# Fitting an antibody to a helix-turn-helix regulator

One arginine stands out at this site on a helix-turn-helix transcriptional regulator from Fastidiosibacteraceae. It projects from a helix and meets both chains of the binder, an antibody Fv. All structures and binding outcomes described here are computed predictions rather than measurements.

Target sequence: MSISKNKLSAAQAISEITGHLYFGDMVKSLRMCDNISQAEMARSIGISRQYLCNIESGERKADVELALKFAEYLKHPKEFFISRLLEDQLYTAGLDYTITLKAS

Starting antibody: VH: EVKLVESGGDLVKPGGSLKLSCAASGFTFSNYEMSWVRQTPDKRLEWVATISKSGSNKYYPDSVKGRFTISRDNAKNTLYLQIDSLKSEDTAIYFCARDDDKAGMDYWGQGTSVTVSS VL: DIVMTQSPATLSVTPGDRVSLSCRASQTIGKFLHWYQQKSHESPRLLIKFAKTLESGIPSRFSGSGSGSDFTLSINSVEPEDVGVYYCQNDNGMPLTFGGGTKLEIK

Predicted starting complex, target first:
Amino acid sequence: MSISKNKLSAAQAISEITGHLYFGDMVKSLRMCDNISQAEMARSIGISRQYLCNIESGERKADVELALKFAEYLKHPKEFFISRLLEDQLYTAGLDYTITLKAS
Amino acid sequence: EVKLVESGGDLVKPGGSLKLSCAASGFTFSNYEMSWVRQTPDKRLEWVATISKSGSNKYYPDSVKGRFTISRDNAKNTLYLQIDSLKSEDTAIYFCARDDDKAGMDYWGQGTSVTVSS
Amino acid sequence: DIVMTQSPATLSVTPGDRVSLSCRASQTIGKFLHWYQQKSHESPRLLIKFAKTLESGIPSRFSGSGSGSDFTLSINSVEPEDVGVYYCQNDNGMPLTFGGGTKLEIK
């Protein structure tokens, strides 16, 4: 299962400029592609608007539990969201790796 | 020009029902969340409902939950508020407001007056 | 629920005065605070969004400051047309809540 290329177009363009697709930018791009407001997503997931805003901007990092809620809400594969979360963490540490998750 | 016009306010008895309308023009109605905010006689403002762009998600404070129903008809550019089991504390001016993720409630109608009196 | 507390309740001033209106949230709301002005017999009007950003068409004498739980609306030189009630509003989570208002009047 993969995320639609059309839903990632803006995030991929930013990634090509910066050299990396940040988790927060991906979340924001997918939300905006579905025409969902930041306030609506925060309400539905049960977090403050400030918390979601900080995740999307990169000022706060999501944990695995929150990333799973994002994947469920935005209707995308949980494995993709978790791999992107982990890749972002590695990238911040200076490591440019690709992570593929496989269910056991 | 963005314009919001409320109607349907009236004098009603406790336990009654009322349906408020808000006609929207000057913007793409379906691209915005919409809210109802009431102003009580003491001039306090109280949020009473918000509806998502599509109308599929609706939100209320506990004070009105179960009695108020927000709805929208995007084909008619109209927002609605159904008020059931009216109480004296529902006496207020009811405003419809456009809710913008990047601006808060940036446009308000003129309001429609609801009075609940025995 | 996040309680928004405004002070003072009434502020009487002379044109040209610099004034500050206080708004305090019962818990942190970050930047998700908006200010509205309501003149007599009018609906509220958005003045300042996200604590500090002036809405288009609002005179530059208005400014906002603060973050977290303590917020201030300032008018650097009050004009007679500024008479009205000023409300702050929490937009960080539900329920959306308003302060009780500060009435600004001219002596």
């Amino acid at each position: 299962m993969s995320i639609s290329k059309n839903k990632l177009s803006a995030a991929q363009a930013i990634s090509e400029i910066t050299g990396h697709l940040y988790f927060g930018d991906m979340v924001k791009s997918l939300r905006m592609c579905d025409n969902i407001s930041q306030a609506e997503m925060a309400r539905s997931i049960g977090i403050s608007r400030q918390y979601l805003c900080n995740i999307e901007s990169g000022e706060r990092k999501a944990d695995v539990e929150l990333a799973l809620k994002f994947a469920e809400y935005l209707k995308h594969p949980k494995e993709f969201f978790i791999s992107r979360l982990l890749e972002d963490q590695l990238y911040t540490a200076g490591l440019d790796y690709t992570i593929t998750l496989k269910a056991s | 020009e963005v314009k919001l016009v409320e109607s349907g306010g009236d004098l009603v008895k406790p336990g009654g029902s009322l349906k408020l309308s808000c006609a929207a023009s000057g913007f793409t109605f379906s691209n915005y969340e919409m809210s109802w905010v009431r102003q009580t006689p003491d001039k306090r403002l109280e949020w009473v409902a918000t509806i998502s762009k599509s109308g599929s998600n609706k939100y209320y404070p506990d004070s009105v939950k179960g009695r108020f129903t927000i709805s929208r008809d995007n084909a008619k550019n109209t927002l609605y508020l159904q008020i059931d089991s009216l109480k004296s504390e529902d006496t207020a001016i009811y405003f419809c407001a456009r809710d913008d993720d990047k601006a808060g409630m940036d446009y308000w109608g003129q309001g429609t007056s609801v009075t609940v009196s025995s | 629920d996040i309680v928004m507390t405004q002070s003072p309740a009434t502020l009487s001033v002379t044109p040209g005065d610099r004034v500050s209106l206080s708004c305090r949230a019962s818990q942190t709301i970050g930047k998700f605070l908006h200010w509205y002005q309501q003149k007599s017999h009018e609906s509220p009007r958005l003045l300042i969004k996200f604590a500090k950003t002036l809405e288009s068409g609002i005179p530059s004498r208005f400014s906002g400051s603060g973050s977290g739980s303590d917020f201030t609306l300032s008018i650097n030189s009050v004009e007679p047309e500024d008479v009205g009630v000023y409300y702050c509003q929490n937009d960080n989570g539900m329920p959306l809540t308003f302060g009780g208002g500060t009435k600004l009047e001219i002596k």

Numbering runs sequentially along each chain. The arginine, target Arg49, begins in salt bridges with heavy-chain Asp101 and light-chain Asp91. The heavy chain also reaches the target's Asn35 and Ser37, in a loop, and Glu40 and Arg43, in a helix. The light chain gathers around target Gln50.

## Around Arg49

True or false: heavy-chain D101N + light-chain D91Y would outperform the starting design? False, this candidate is predicted to bind far worse. The two aspartates, in CDR-H3 and CDR-L3, both offer negative charge to target Arg49, and both replacements are neutral. Leaving the arginine unpaired is a likely cause, although the swaps cannot be judged separately here. With no reliable pose, the new contacts are unknown.

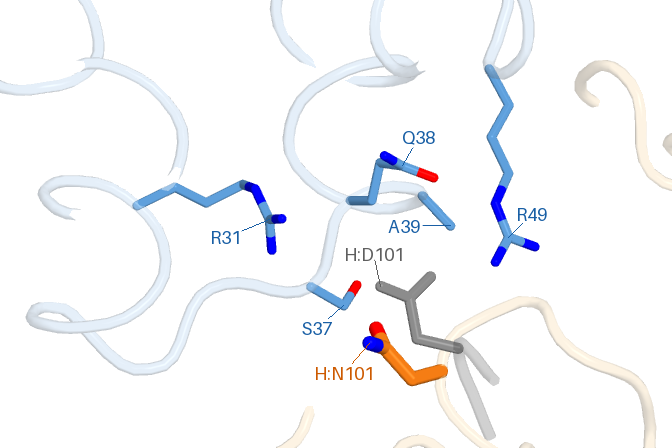
Heavy-chain D101N is overlaid on the earlier pose, with the old side chain gray, the new one orange, and target residues including Gln38 and Arg49 blue. These views use one predicted model apiece and draw its polar contacts as dashes; the description keeps to bonds found in a majority of the models.

Following light-chain F32M, how does the binder compare with the running best, still the starting design? Its predicted binding is far worse. Phe32 in CDR-L1 rests against target Arg49, Gln50 and Cys53, while the methionine candidate cannot be placed with confidence. Methionine is also hydrophobic, which suggests that this surface needs the broad, rigid face of a ring.

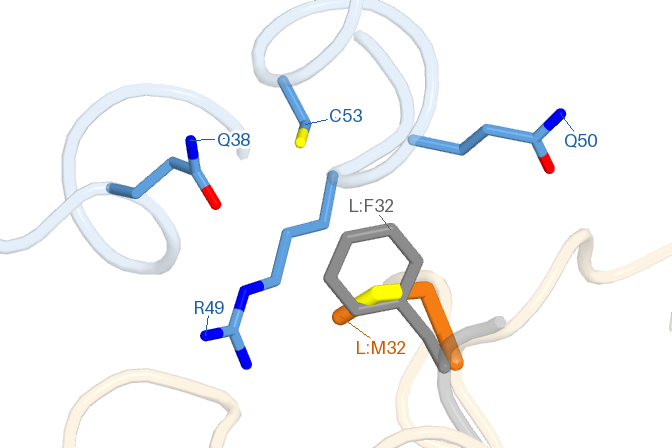
Light-chain F32M is overlaid on the earlier pose beside target Arg49, Gln50 and Cys53.

## CDR-H2 and the light-chain loops

Does heavy-chain Y59H help, hurt or make no difference? It helps predicted binding and becomes the running best. Histidine keeps what tyrosine offers in CDR-H2: a hydrogen bond to target Glu40 and packing against Glu40 and Arg43. Heavy-chain Ser52 now meets Glu40 too, so the shorter side chain may let the loop settle more snugly against the helix.

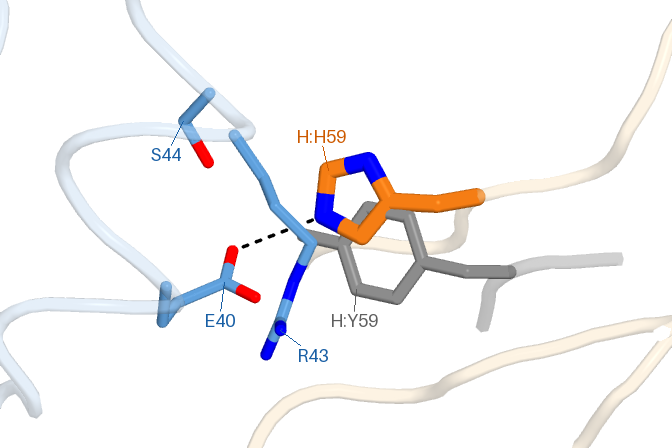
Heavy-chain Y59H is shown with target Glu40, Arg43 and Ser44.

Is heavy-chain K53R beneficial, detrimental or neutral? Detrimental, by prediction, so lysine stays. In the running best, this CDR-H2 lysine hydrogen-bonds to both the side chain and backbone of target Asn35. Arginine keeps the side-chain bond and leans against Asn35 and Ser37, but loses the backbone bond. Its broader tip may fit this loop less well despite carrying the same charge.

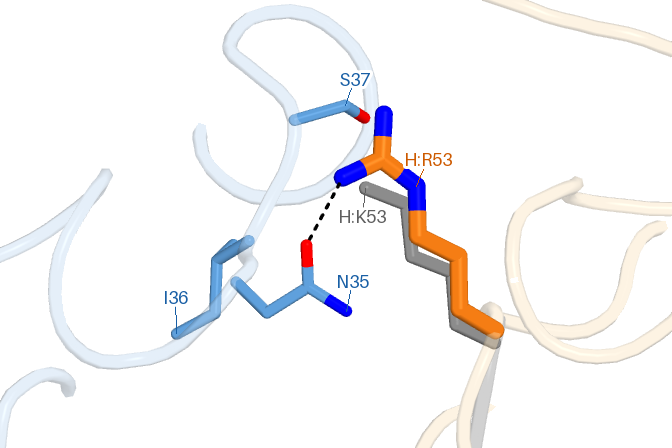
Heavy-chain K53R appears beside target Asn35, Ile36 and Ser37.

True or false: heavy-chain K53L + light-chain N92Q would beat the running best? False, it is expected to fall far behind. Leucine cannot supply lysine's hydrogen bonds to target Asn35. In CDR-L3, Asn92 bonds to the backbone of target Arg49 and Gln50, and glutamine carries its amide one carbon farther out. Either change could explain why no dependable pose emerges.

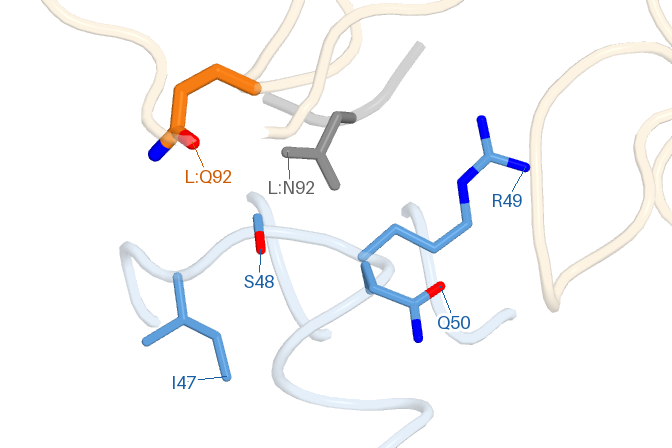
Light-chain N92Q is shown with target Ser48, Arg49 and Gln50.

After heavy-chain N31L + light-chain G30T, how does binding compare? It is modelled as far worse, with the antibody's placement uncertain. Asn31 in CDR-H1 only grazes target Asn35, whereas Gly30 in CDR-L1 hydrogen-bonds to target Gln50 through its own backbone. Branched threonine might distort that backbone, but the leucine could also be responsible.

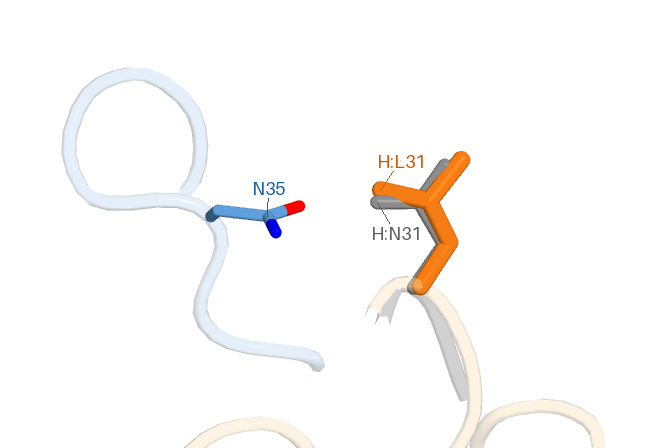
Heavy-chain N31L is laid onto the earlier pose near target Asn35.

## The charged contacts and their neighbours

How does heavy-chain D101N rate alone: helpful, harmful or neutral? It is predicted to hurt greatly. Asp101 lies against target Ser37 and Gln38, bonds to the backbone of Gln38 and Ala39, and holds Arg49 by both a salt bridge and a hydrogen bond from its own backbone. Asparagine is nearly the same shape yet yields no trustworthy pose, pointing to a need for the charged carboxylate and its two accepting oxygens.

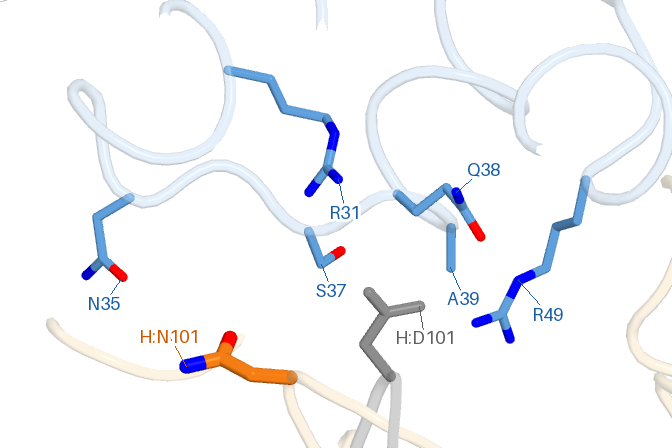
Heavy-chain D101N appears among target Arg31, Ser37, Gln38, Ala39 and Arg49.

Which describes heavy-chain E33Q + light-chain G30E: beneficial, detrimental or neutral? Strongly detrimental in the prediction, which leaves the complex unresolved. Glu33 in CDR-H1 hydrogen-bonds to target Ser37 and pairs with Arg43, though it sits near the like-charged Glu40. Glutamine removes attraction and repulsion together, while the other swap adds bulk and charge beside target Gln50. Their effects cannot be separated.

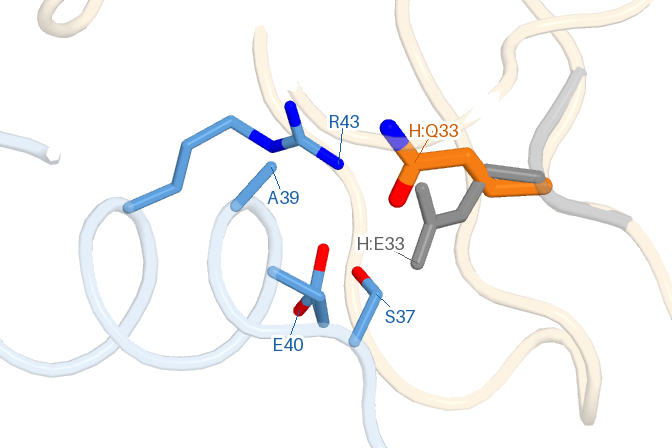
Heavy-chain E33Q is overlaid on the earlier pose with target Ser37, Glu40 and Arg43.

True or false: heavy-chain S52L + light-chain G30I would improve on the running best? False, computed binding is far worse. Ser52 in CDR-H2 touches target Glu40, and Gly30 bonds to target Gln50. Both small residues give way to bulky hydrophobic ones beside polar partners, so crowding at either site might account for the lack of a clear pose.

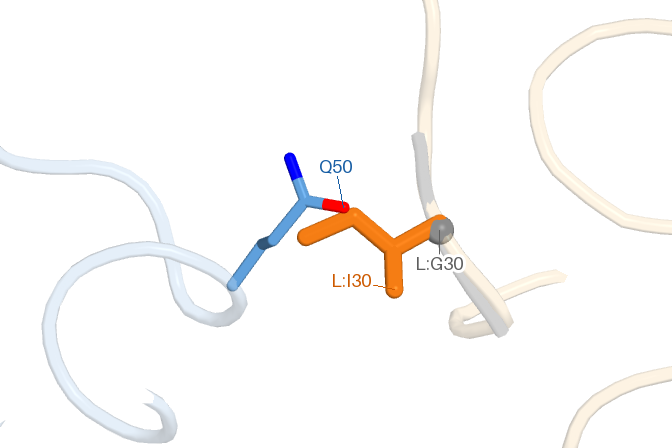
Light-chain G30I is laid onto the earlier pose beside target Gln50.

With light-chain D91A, how does the binder fare against the running best? It is predicted to bind far worse. Alanine removes the carboxylate that pairs with target Arg49, and no convincing arrangement remains. Heavy-chain Asp101 is still present, which suggests that the arginine needs an acidic partner from each chain.

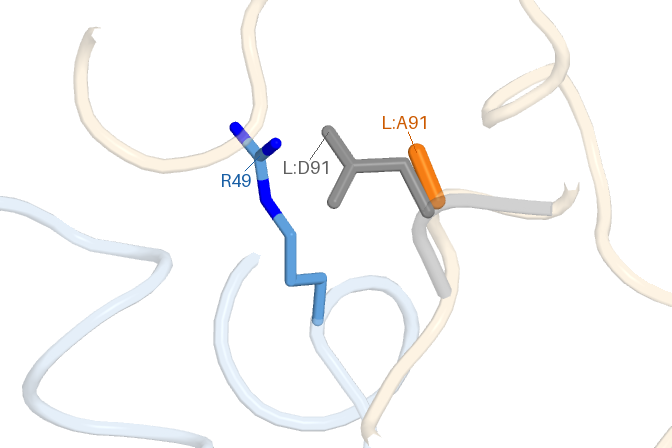
Light-chain D91A is overlaid on the earlier pose beside target Arg49.

Does heavy-chain E33H help, hurt or leave things level? It hurts predicted binding severely. Glutamate links to target Ser37 and Arg43, whereas histidine's contacts cannot be established. A mostly neutral ring should ease repulsion from target Glu40, so the acid's charge or slimmer shape apparently matters more than that relief.

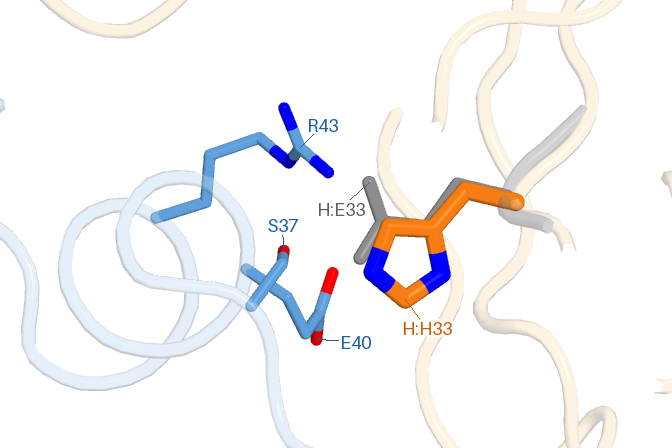
Heavy-chain E33H is laid onto the earlier pose with target Ser37, Glu40 and Arg43.

## The loops beside Gln50, Asn35 and Glu40

Is heavy-chain K53N + light-chain N92Y best called beneficial, detrimental or neutral? Detrimental, by a large predicted margin. Asparagine may be too short to reproduce lysine's bonds to target Asn35, and tyrosine may crowd the target backbone at Arg49 and Gln50, where Asn92 bonds. Without a settled pose, both explanations remain open.

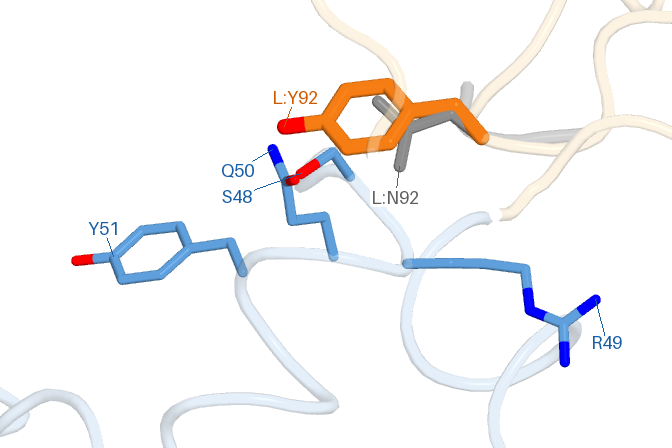
Light-chain N92Y is overlaid on the earlier pose near target Arg49, Gln50 and Tyr51.

True or false: light-chain G30R + N92S would outperform the running best? False, it is expected to underperform badly, and its placement is unclear. Both original residues hydrogen-bond to target Gln50. Arginine adds a long charged side chain where there is none, and serine shortens the reach of position 92, so either could disturb that shared anchor.

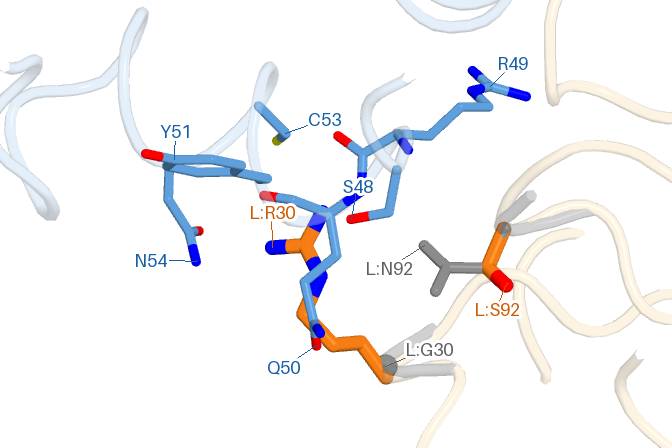
Light-chain G30R + N92S is laid onto the earlier pose near target Arg49, Gln50 and Asn54.

Following heavy-chain S52D + light-chain G30A, how does binding compare? It is computed to be far worse, again without a reliable pose. Aspartate puts negative charge where serine touches target Glu40, inviting repulsion. Alanine adds only a methyl group, but even that might shift the backbone that bonds to target Gln50. Neither swap can be singled out.

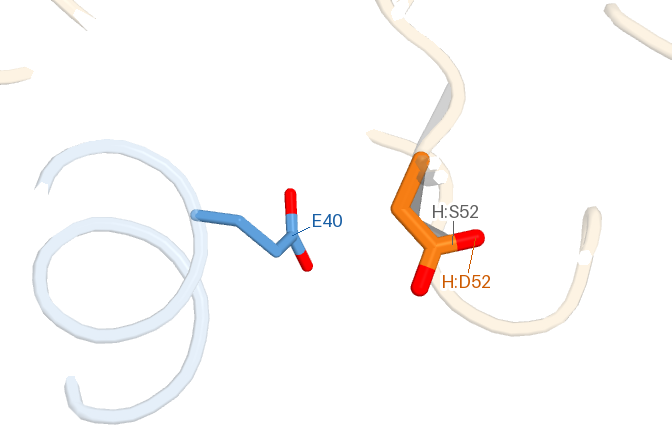
Heavy-chain S52D is overlaid on the earlier pose beside target Glu40.

## Along the Glu40 and Arg43 helix

How does heavy-chain E33D + H59F rate: helpful, harmful or neutral? It helps predicted binding, and both swaps enter the running best. The shorter Asp33 keeps the bond to target Ser37 and remains near Glu40, but gives up the Arg43 salt bridge. Phe59 still lies against target Glu40 and Arg43, without histidine's hydrogen bond.

Elsewhere, heavy-chain Asp101 gains a salt bridge to target Arg31, and heavy-chain Lys53 trades its bond to the target's Asn35 backbone for contact with Ser37. The backbone bond to target Gln50 passes from light-chain Gly30 to Lys31. This wider adjustment may outweigh the local losses, though neither swap earns the credit alone.

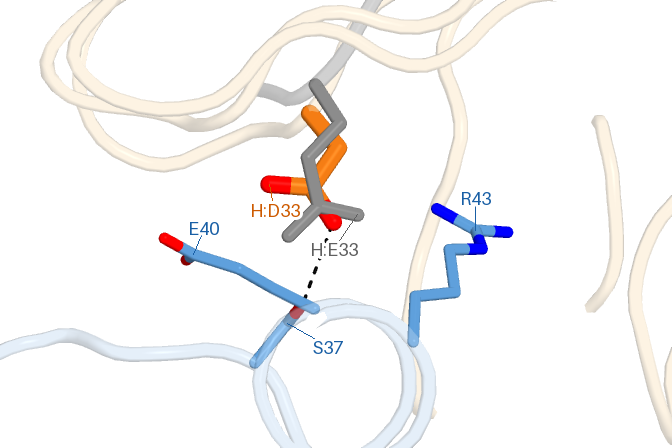
Heavy-chain E33D is shown with target Ser37, Glu40 and Arg43.

Which word fits light-chain M94F + P95V: beneficial, detrimental or neutral? Beneficial, by prediction, and both CDR-L3 swaps carry forward. Phe94 retains methionine's packing against target Arg43 and adds a hydrogen bond to it from its own backbone. Neither proline nor valine at 95 makes lasting target contact, but removing proline might free the loop to adjust, so either swap could contribute. Light-chain Gly30 also takes back the target Gln50 bond from Lys31, and heavy-chain Lys53 leaves target Ser37.

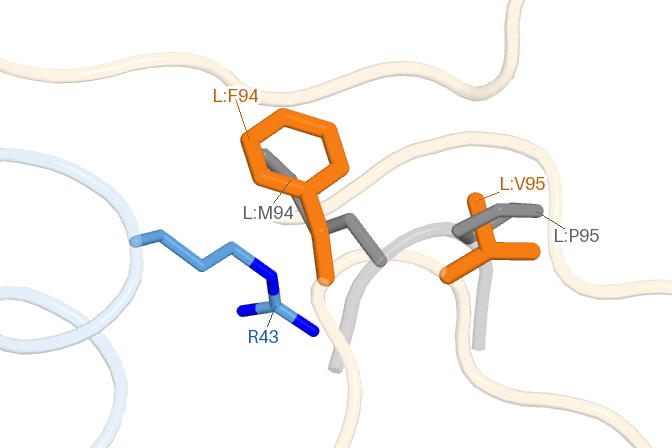
Light-chain M94F + P95V appears beside target Arg43.

True or false: heavy-chain F59W + D101S would surpass the running best? False, it is predicted to bind far worse, with no credible pose. Serine cannot maintain Asp101's salt bridges to target Arg31 and Arg49, a likely cause given the result for D101N alone. Tryptophan may also be too large for phenylalanine's place against target Glu40 and Arg43.

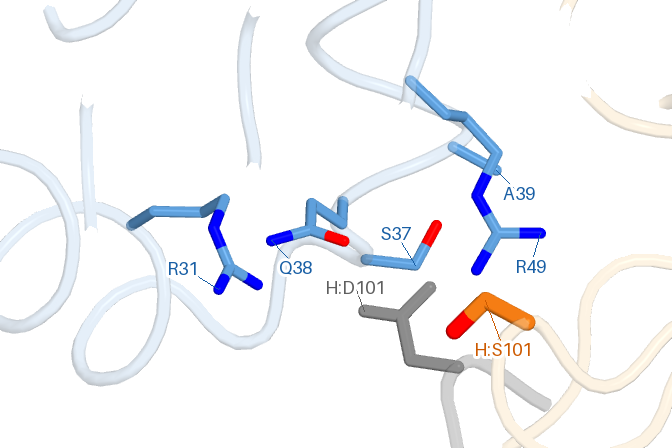
Heavy-chain D101S is shown with target Arg31, Ser37, Gln38, Ala39 and Arg49.

## The whole interface

The best design overall carries heavy-chain E33D + Y59F and light-chain M94F + P95V. It is predicted to bind far better than the start, with a confidently modelled interface.

Final antibody: VH: EVKLVESGGDLVKPGGSLKLSCAASGFTFSNYDMSWVRQTPDKRLEWVATISKSGSNKFYPDSVKGRFTISRDNAKNTLYLQIDSLKSEDTAIYFCARDDDKAGMDYWGQGTSVTVSS VL: DIVMTQSPATLSVTPGDRVSLSCRASQTIGKFLHWYQQKSHESPRLLIKFAKTLESGIPSRFSGSGSGSDFTLSINSVEPEDVGVYYCQNDNGFVLTFGGGTKLEIK

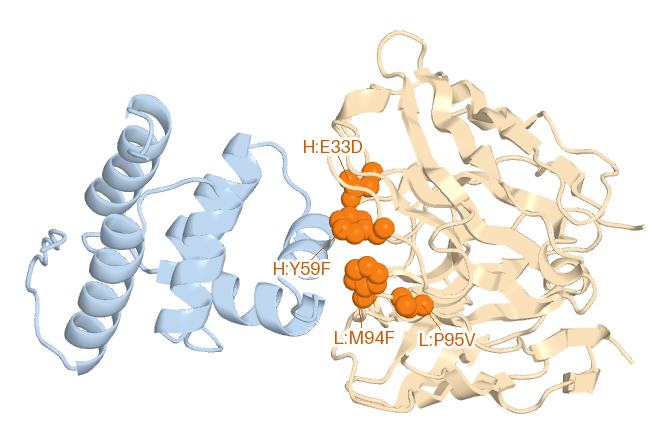
The final complex shows the target in pale blue, the binder in pale orange, and side chains that differ from the start as orange spheres.

What does this target want from a binder? The predictions favor surrounding target Arg49 with two acids and an aromatic ring: heavy-chain Asp101, light-chain Asp91 and light-chain Phe32. A single swap at each is enough to weaken predicted binding sharply.

Along target Glu40 and Arg43, they favor a compact ring at heavy-chain 59 and an acid at heavy-chain 33, which bonds to target Ser37. Phenylalanine and aspartate do well there as a pair, as do light-chain Phe94 and Val95. Heavy-chain Ser52 and the untested Asn57 provide small polar side chains against Glu40, while lysine is preferred to arginine at heavy-chain 53, facing target Asn35.

Near target Gln50, the predictions favor keeping light-chain Gly30 and Asn92, although that evidence comes entirely from paired swaps. They argue against neutralizing the interface acids or giving up the ring at light-chain 32 and, more tentatively, against adding bulk or charge at light-chain 30 and heavy-chain 52.